Biochemist: The target is the filamentous hemagglutinin N-terminal domain-containing protein from Oceanivirga salmonicida.

Target sequence: IVVDKDTDAYLKEKNGTKIVNIATPTKKGVSHSKFKDFSVDKNGAVINNKYEDSRSELINDTVEGNKNLKEGVAKVALFDVTGQNKSELKGTIEALSKNDLSVILSNENGITVDGANFINIHNMTLTTSKVKDNDGKLEYSKL

Starting minibinder: MEIRERWHEEEERWEYEGENFTVAEIERFANARIAAERGSPDVKVILELTINSRGGFTLRIRRAN

In silico complex, binder last:
Amino acid sequence: IVVDKDTDAYLKEKNGTKIVNIATPTKKGVSHSKFKDFSVDKNGAVINNKYEDSRSELINDTVEGNKNLKEGVAKVALFDVTGQNKSELKGTIEALSKNDLSVILSNENGITVDGANFINIHNMTLTTSKVKDNDGKLEYSKL
Amino acid sequence: MEIRERWHEEEERWEYEGENFTVAEIERFANARIAAERGSPDVKVILELTINSRGGFTLRIRRAN
Repeated sequence: IVVDKDTDAYLKEKNGTKIVNIATPTKKGVSHSKFKDFSVDKNGAVINNKYEDSRSELINDTVEGNKNLKEGVAKVALFDVTGQNKSELKGTIEALSKNDLSVILSNENGITVDGANFINIHNMTLTTSKVKDNDGKLEYSKL
Repeated sequence: MEIRERWHEEEERWEYEGENFTVAEIERFANARIAAERGSPDVKVILELTINSRGGFTLRIRRAN
């Protein structure tokens, strides 16, 4: 997982597991994070949608709160892959979120799911379309 | 366990819907449908796969023109 420019999303790591601190959400609750590369290995990944420190089941430890969420948490996390590689999902993806969180992974280069699992994700959407946030309405190109 | 399918003629898109599937079962189904829609390696597909927390899924898929 590699964060791209023009996003305030930031990565941490604990015990070999990547922690994605999602970008500051809009007032409509859409967090748009941008990545040069987004793949998840067998160590899994944690999507952090909490301002407070909280416990991860996947890591089995405390995760520091996401500083981007001081003014509110996301309802939708849009992960926009801007690089050239496919996304390969080979491990567990856990959301840290009090309320329902839907996650959208967009990668025009393709997405492979091979042994993934999801914890506390309301809807996990995997798409090869570009997705645009139109004032809280997510619009898929060429579908 | 059943998968419902629907053809959207205007969009030239298939839509599939299922319930009470594991992630592994959804992966196998989606990969098979992607392969069938491509037909050949030169054909690109556009897809949206949504997996919910209760074993439900939707798959929308079409060829890229």

Structural biologist: The structures and binding changes we discuss are computed predictions, not measurements.

Biochemist: What do V45I and R62H do to the starting binder?

Structural biologist: They are expected to reduce affinity. Ile45, on the binder's third strand, only grazes target Thr128, as valine does. His62, on the fourth, keeps arginine's contact with target Leu143 but loses its hydrogen bond to the Lys142 backbone, perhaps for lack of reach. Binder residues 46 and 48 also lose some packing.

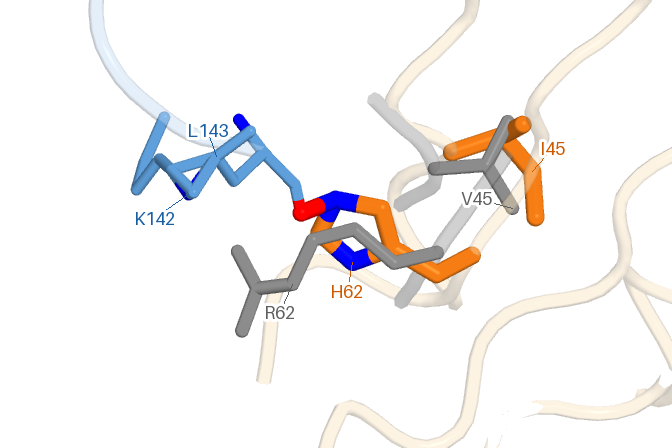
R62H and V45I with target Lys142 and Leu143; old side chains are gray, new ones orange and target residues blue. Dashes in these pictures mark polar contacts in a single prediction; some don't hold up in repeat predictions, and the text doesn't count them.

Biochemist: And V45I with E48S?

Structural biologist: This variant is predicted to bind better and becomes the running best. Glu48 lies against target Thr125, Thr127 and Tyr140, hydrogen-bonding to the tyrosine; serine touches Leu143 instead. Ile45 gains a backbone hydrogen bond to target Thr128. A smaller residue at 48 may let the strand settle, though neither change is tested alone.

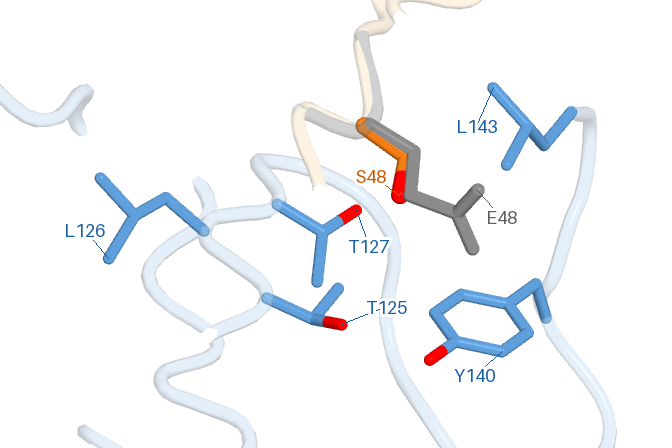
E48S with target Thr125, Thr127, Tyr140 and Leu143.

Biochemist: With those carried forward, what about E27Q and N52A?

Structural biologist: Predicted binding is far worse, with no reliable placement on the target. In the running best, Glu27 on the binder's helix touches target Val113 and hydrogen-bonds to the Asp114 backbone, despite that residue's like charge. Binder Asn52 only brushes target His122 and Asn123. I cannot separate their effects.

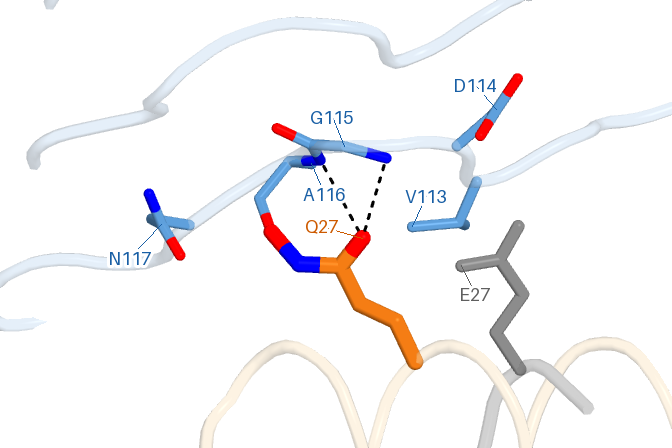
E27Q with target Val113, Asp114 and Gly115.

Biochemist: How do E27T and L49F fare?

Structural biologist: They are expected to reduce affinity sharply, leaving the complex unresolved. Binder Leu49 pairs backbone to backbone with target Leu126, as strands do in a sheet. A ring might crowd that junction, while threonine may be too short for Glu27's contacts.

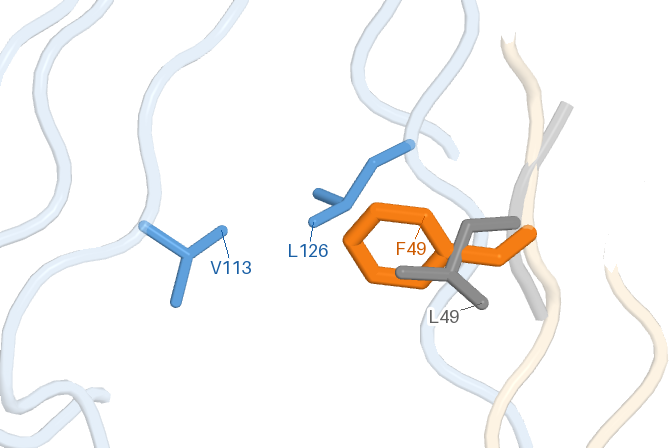
L49F overlaid on the earlier design's pose, with target Val113 and Leu126.

Biochemist: What about S48E and I51P?

Structural biologist: This variant is predicted to bind far worse, and its position is uncertain. Besides undoing the serine, it removes the backbone NH at binder position 51, where isoleucine pairs with target Met124. Proline probably disrupts that pairing.

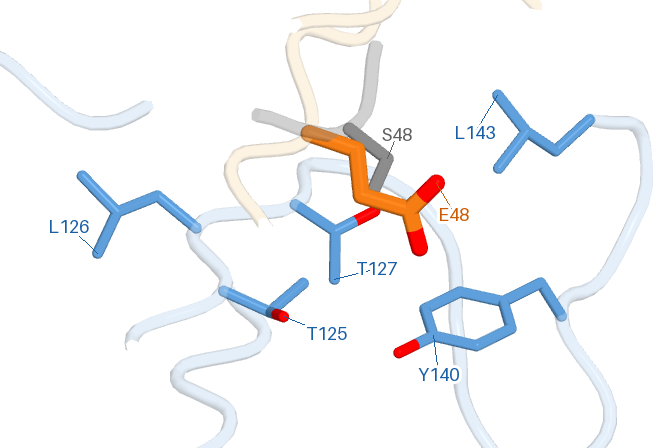
S48E overlaid on the earlier design's pose, with target Thr125, Thr127, Tyr140 and Leu143.

Biochemist: Suppose E27Q comes with R62Q?

Structural biologist: Expected affinity falls steeply. The glutamines still touch target Val113 and Leu143, respectively, but the hydrogen bonds to the Asp114 and Lys142 backbones disappear, as does binder Arg13's to Leu143. Removing the like charge near Asp114 does not make up for the losses.

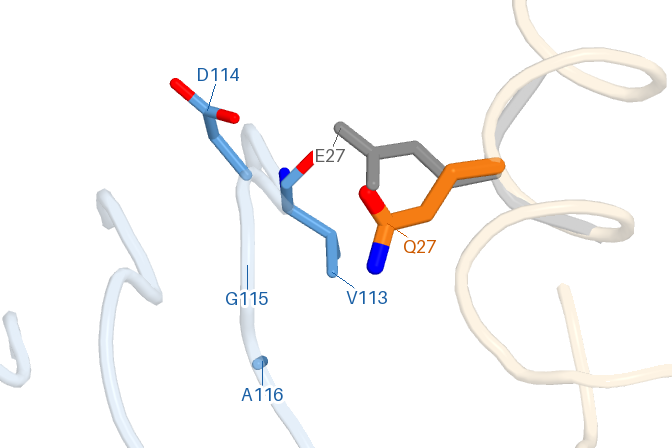
E27Q with target Val113, Asp114 and Gly115.

Biochemist: And E27N with R60Q?

Structural biologist: Again the variant is predicted to bind far worse, without a dependable pose. Asparagine may fall short of the target backbone that Glu27 reaches. Binder Arg60 has only a marginal contact with target Leu143, which says little about its role.

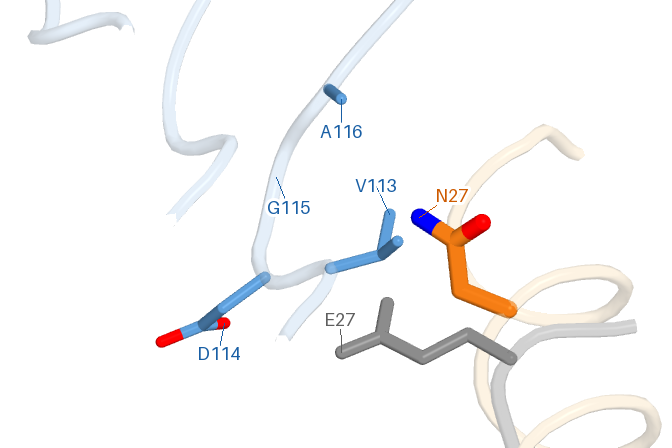
E27N with target Val113, Asp114 and Gly115.

Biochemist: What happens with I45G and I46V?

Structural biologist: A large reduction in affinity is expected. Gly45 makes no lasting contact. Val46 gives up isoleucine's packing against target Lys142 and Leu143, gaining a backbone hydrogen bond to Thr128 while binder Leu47 loses one. Flexible glycine and a smaller neighbour may loosen this end of the strand.

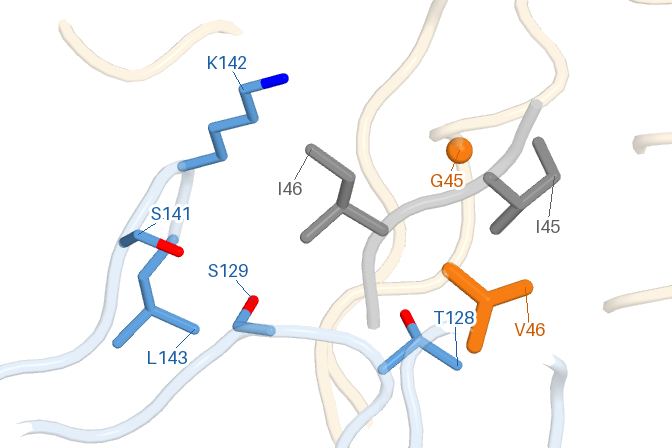
I46V and I45G with target Thr128, Lys142 and Leu143.

Biochemist: How about L49Y and N52S?

Structural biologist: That variant is predicted to bind much worse. Binder Tyr49 keeps the backbone pairing with target Leu126 and adds packing against it, while Ser52 stays as peripheral as asparagine. The contacts don't explain the loss.

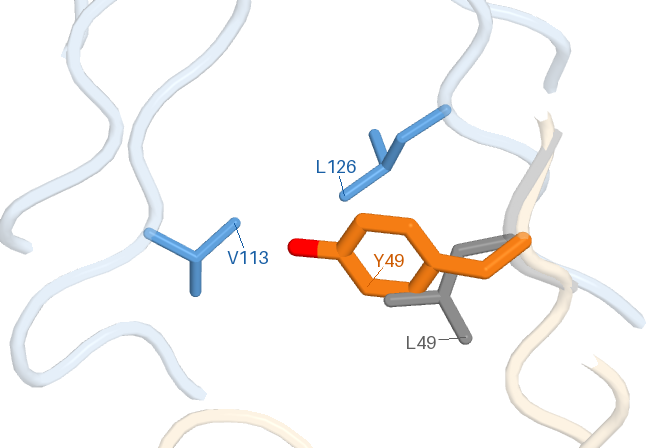
L49Y with target Val113 and Leu126.

Biochemist: What do V23R and E27K do on the helix?

Structural biologist: Predicted affinity is essentially unchanged, so the running best stays. Arg23 rests against target Phe118, as valine does. Lys27 trades glutamate's contacts for a hydrogen bond to the target's Val113 backbone, and binder Asn52 gains hydrogen bonds to His122 and Asn123. Position 27 apparently need not be acidic, at least alongside Arg23.

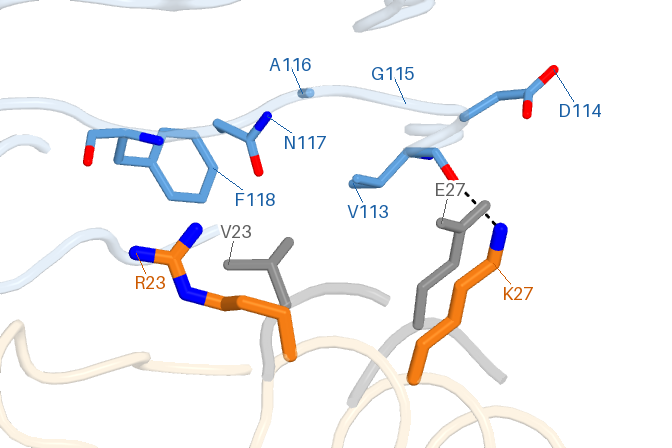
E27K and V23R with target Val113, Asp114 and Phe118.

Biochemist: And I46L with R62N?

Structural biologist: They are expected to reduce affinity greatly. Leu46 keeps contact with target Leu143 but loses Lys142, and the short Asn62 holds neither. A weaker grip on this end of the target is a plausible cause.

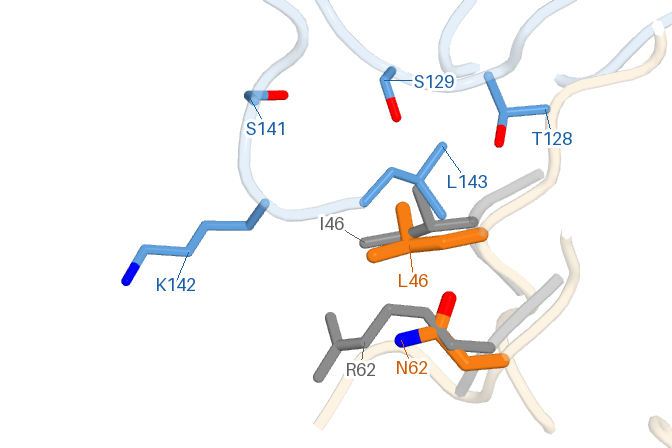
I46L and R62N with target Lys142 and Leu143.

Biochemist: What about L49F with S53D?

Structural biologist: Far worse binding is predicted, with no trustworthy arrangement of the chains. Ser53, in the binder loop after the third strand, pairs with the backbone of target His122. Either change could disturb the pairing, though every aromatic variant at 49 has fared badly.

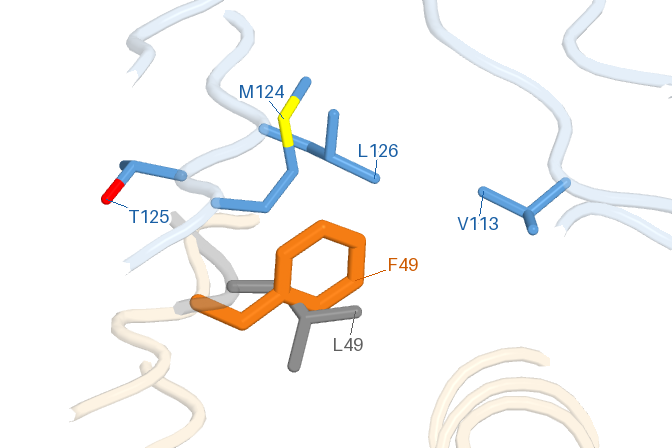
L49F overlaid on the earlier design's pose, with target Val113, Met124 and Leu126.

Biochemist: How do R13P and T50P fare?

Structural biologist: Expected affinity drops heavily, and no clear binding mode emerges. Proline can replace neither binder Arg13's hydrogen bond to the target's Leu143 backbone nor Thr50's to target Thr125; Thr50 also packs against Asn123. Both positions lie in strands, so the fold may suffer too.

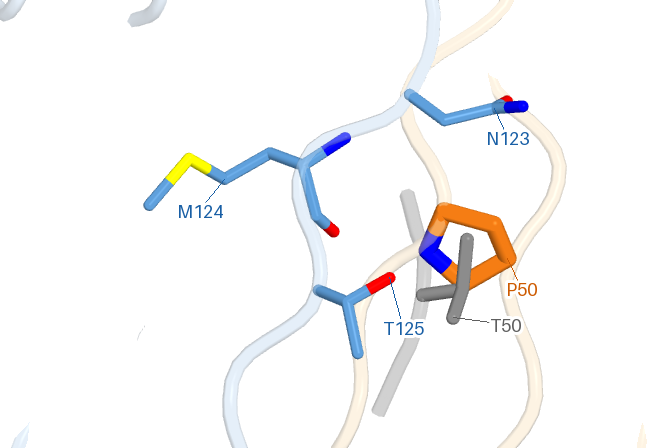
T50P overlaid on the earlier design's pose, with target Asn123, Met124 and Thr125.

Biochemist: And E27L with L49E?

Structural biologist: These are predicted to bind far worse, with an uncertain pose. Leucine's side chain cannot make Glu27's hydrogen bond, and Glu49 would put a charge by hydrophobic target Leu126, where burying it could be costly.

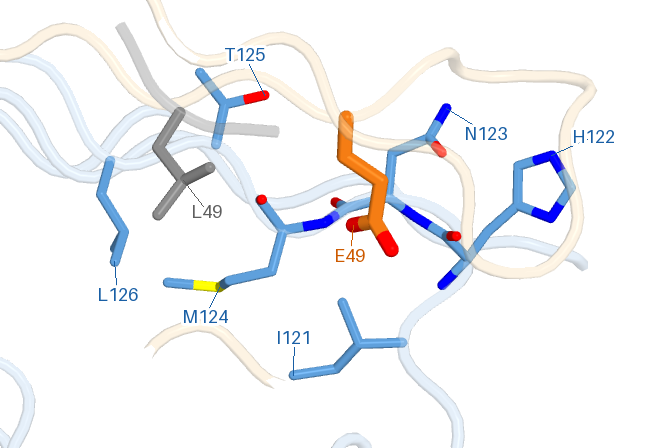
L49E overlaid on the earlier design's pose, with target Met124, Thr125 and Leu126.

Biochemist: What about L49P and S53T?

Structural biologist: They are expected to reduce affinity severely, leaving no credible complex. Binder Pro49 lacks the NH for normal strand pairing with target Leu126. That is the likelier problem, although threonine's effect beside target His122 is unknown.

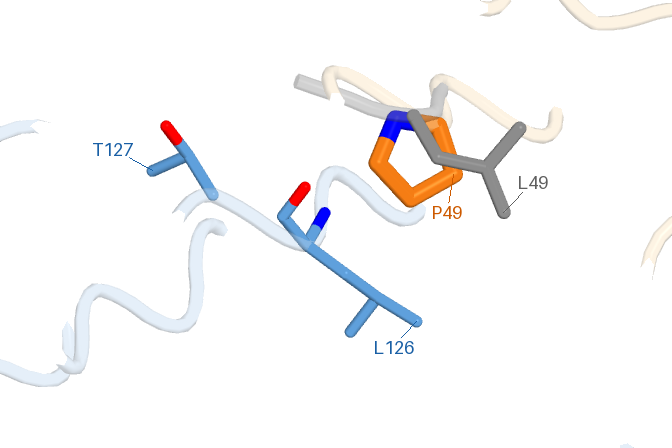
L49P overlaid on the earlier design's pose, with target Leu126 and Thr127.

Biochemist: What do A30L and L47Y do?

Structural biologist: They are expected to enhance affinity, giving a new running best. Tyr47 keeps leucine's backbone bonds to target Thr127 and Thr128, packs against Thr128 and hydrogen-bonds to the Ile111 backbone. A ring tipped with a hydroxyl seems to suit this spot. Helix residue 30 has no persistent target contact before or after, but could contribute indirectly, as Glu27 gains contacts with target Asp114 and Gly115.

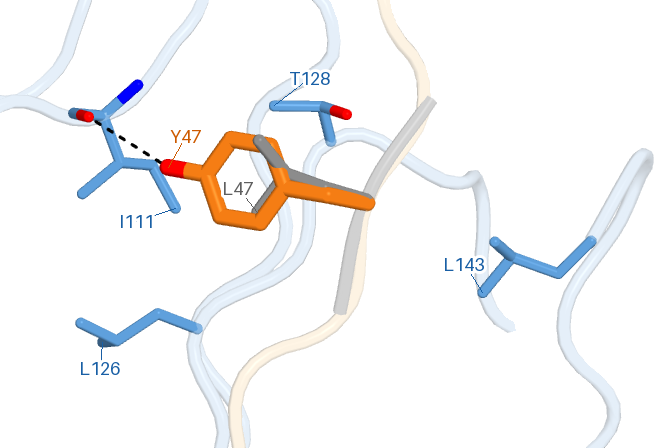
L47Y with target Ile111, Leu126 and Thr128.

Biochemist: From there, what about Y47E and R62K?

Structural biologist: Predicted binding is much worse, and the binder cannot be placed reliably. Glutamate removes the ring against target Thr128 and cannot donate tyrosine's hydrogen bond to Ile111. Lysine keeps arginine's charge but may not reproduce its contacts with target Lys142 and Leu143.

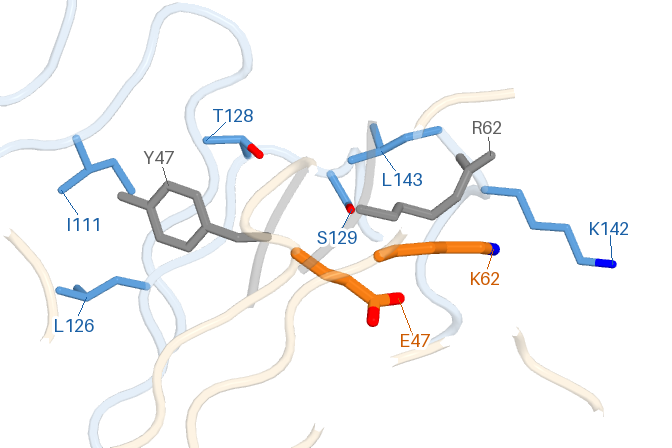
Y47E and R62K with target Ile111, Thr128, Lys142 and Leu143.

Biochemist: And R13Y with S53D?

Structural biologist: This variant is predicted to bind better and becomes the running best. Tyr13 retains arginine's packing against target Leu143 without its hydrogen bond. Asp53 keeps the backbone pairing with target His122 and adds packing and a hydrogen bond there, perhaps outweighing repulsion from nearby Asp100. Binder Leu30 and Asn31 now reach target Val113, and Lys44 bonds to the Glu108 backbone, while residues 45, 47 and 62 lose hydrogen bonds. S53D's earlier poor showing may therefore reflect L49F.

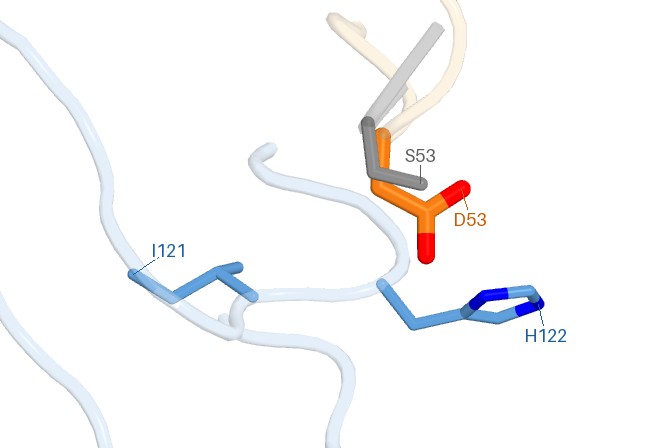
S53D with target Ile121 and His122.

Biochemist: Which design comes out best overall?

Structural biologist: That one, carrying R13Y, A30L, V45I, L47Y, E48S and S53D. It is predicted to bind far better than the start, with a confidently modelled interface.

Final sequence: MEIRERWHEEEEYWEYEGENFTVAEIERFLNARIAAERGSPDVKIIYSLTINDRGGFTLRIRRAN

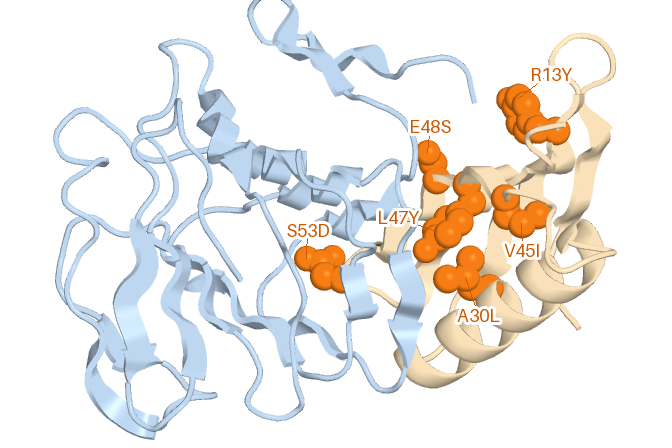
The final complex, with the target pale blue, the binder pale orange and side chains that differ from the start as orange spheres.

Biochemist: So what does this target want from a binder?

Structural biologist: The predictions favor a strand whose backbone, at binder positions 47, 49, 51 and 53, pairs with target Thr128, Leu126, Met124 and His122. Along it they favor tyrosine at 47 to reach Ile111, a small polar serine at 48 by Thr127, leucine at 49, threonine at 50 for Thr125, and aspartate at 53 for His122.

On one flank, binder Tyr13, Ile46, Arg60 and Arg62 pack around target Leu143. On the other, the helix sets Val23 against target Phe118 and Leu30 against Val113, with a long charged side chain at 27 bonding to the target backbone.

Variants with strand prolines, glycine at 45, rings or glutamate at 49, glutamate at 47, neutral residues at 27 or replacements for Arg62 are all predicted to bind worse. Because the changes come in pairs, each preference remains an inference.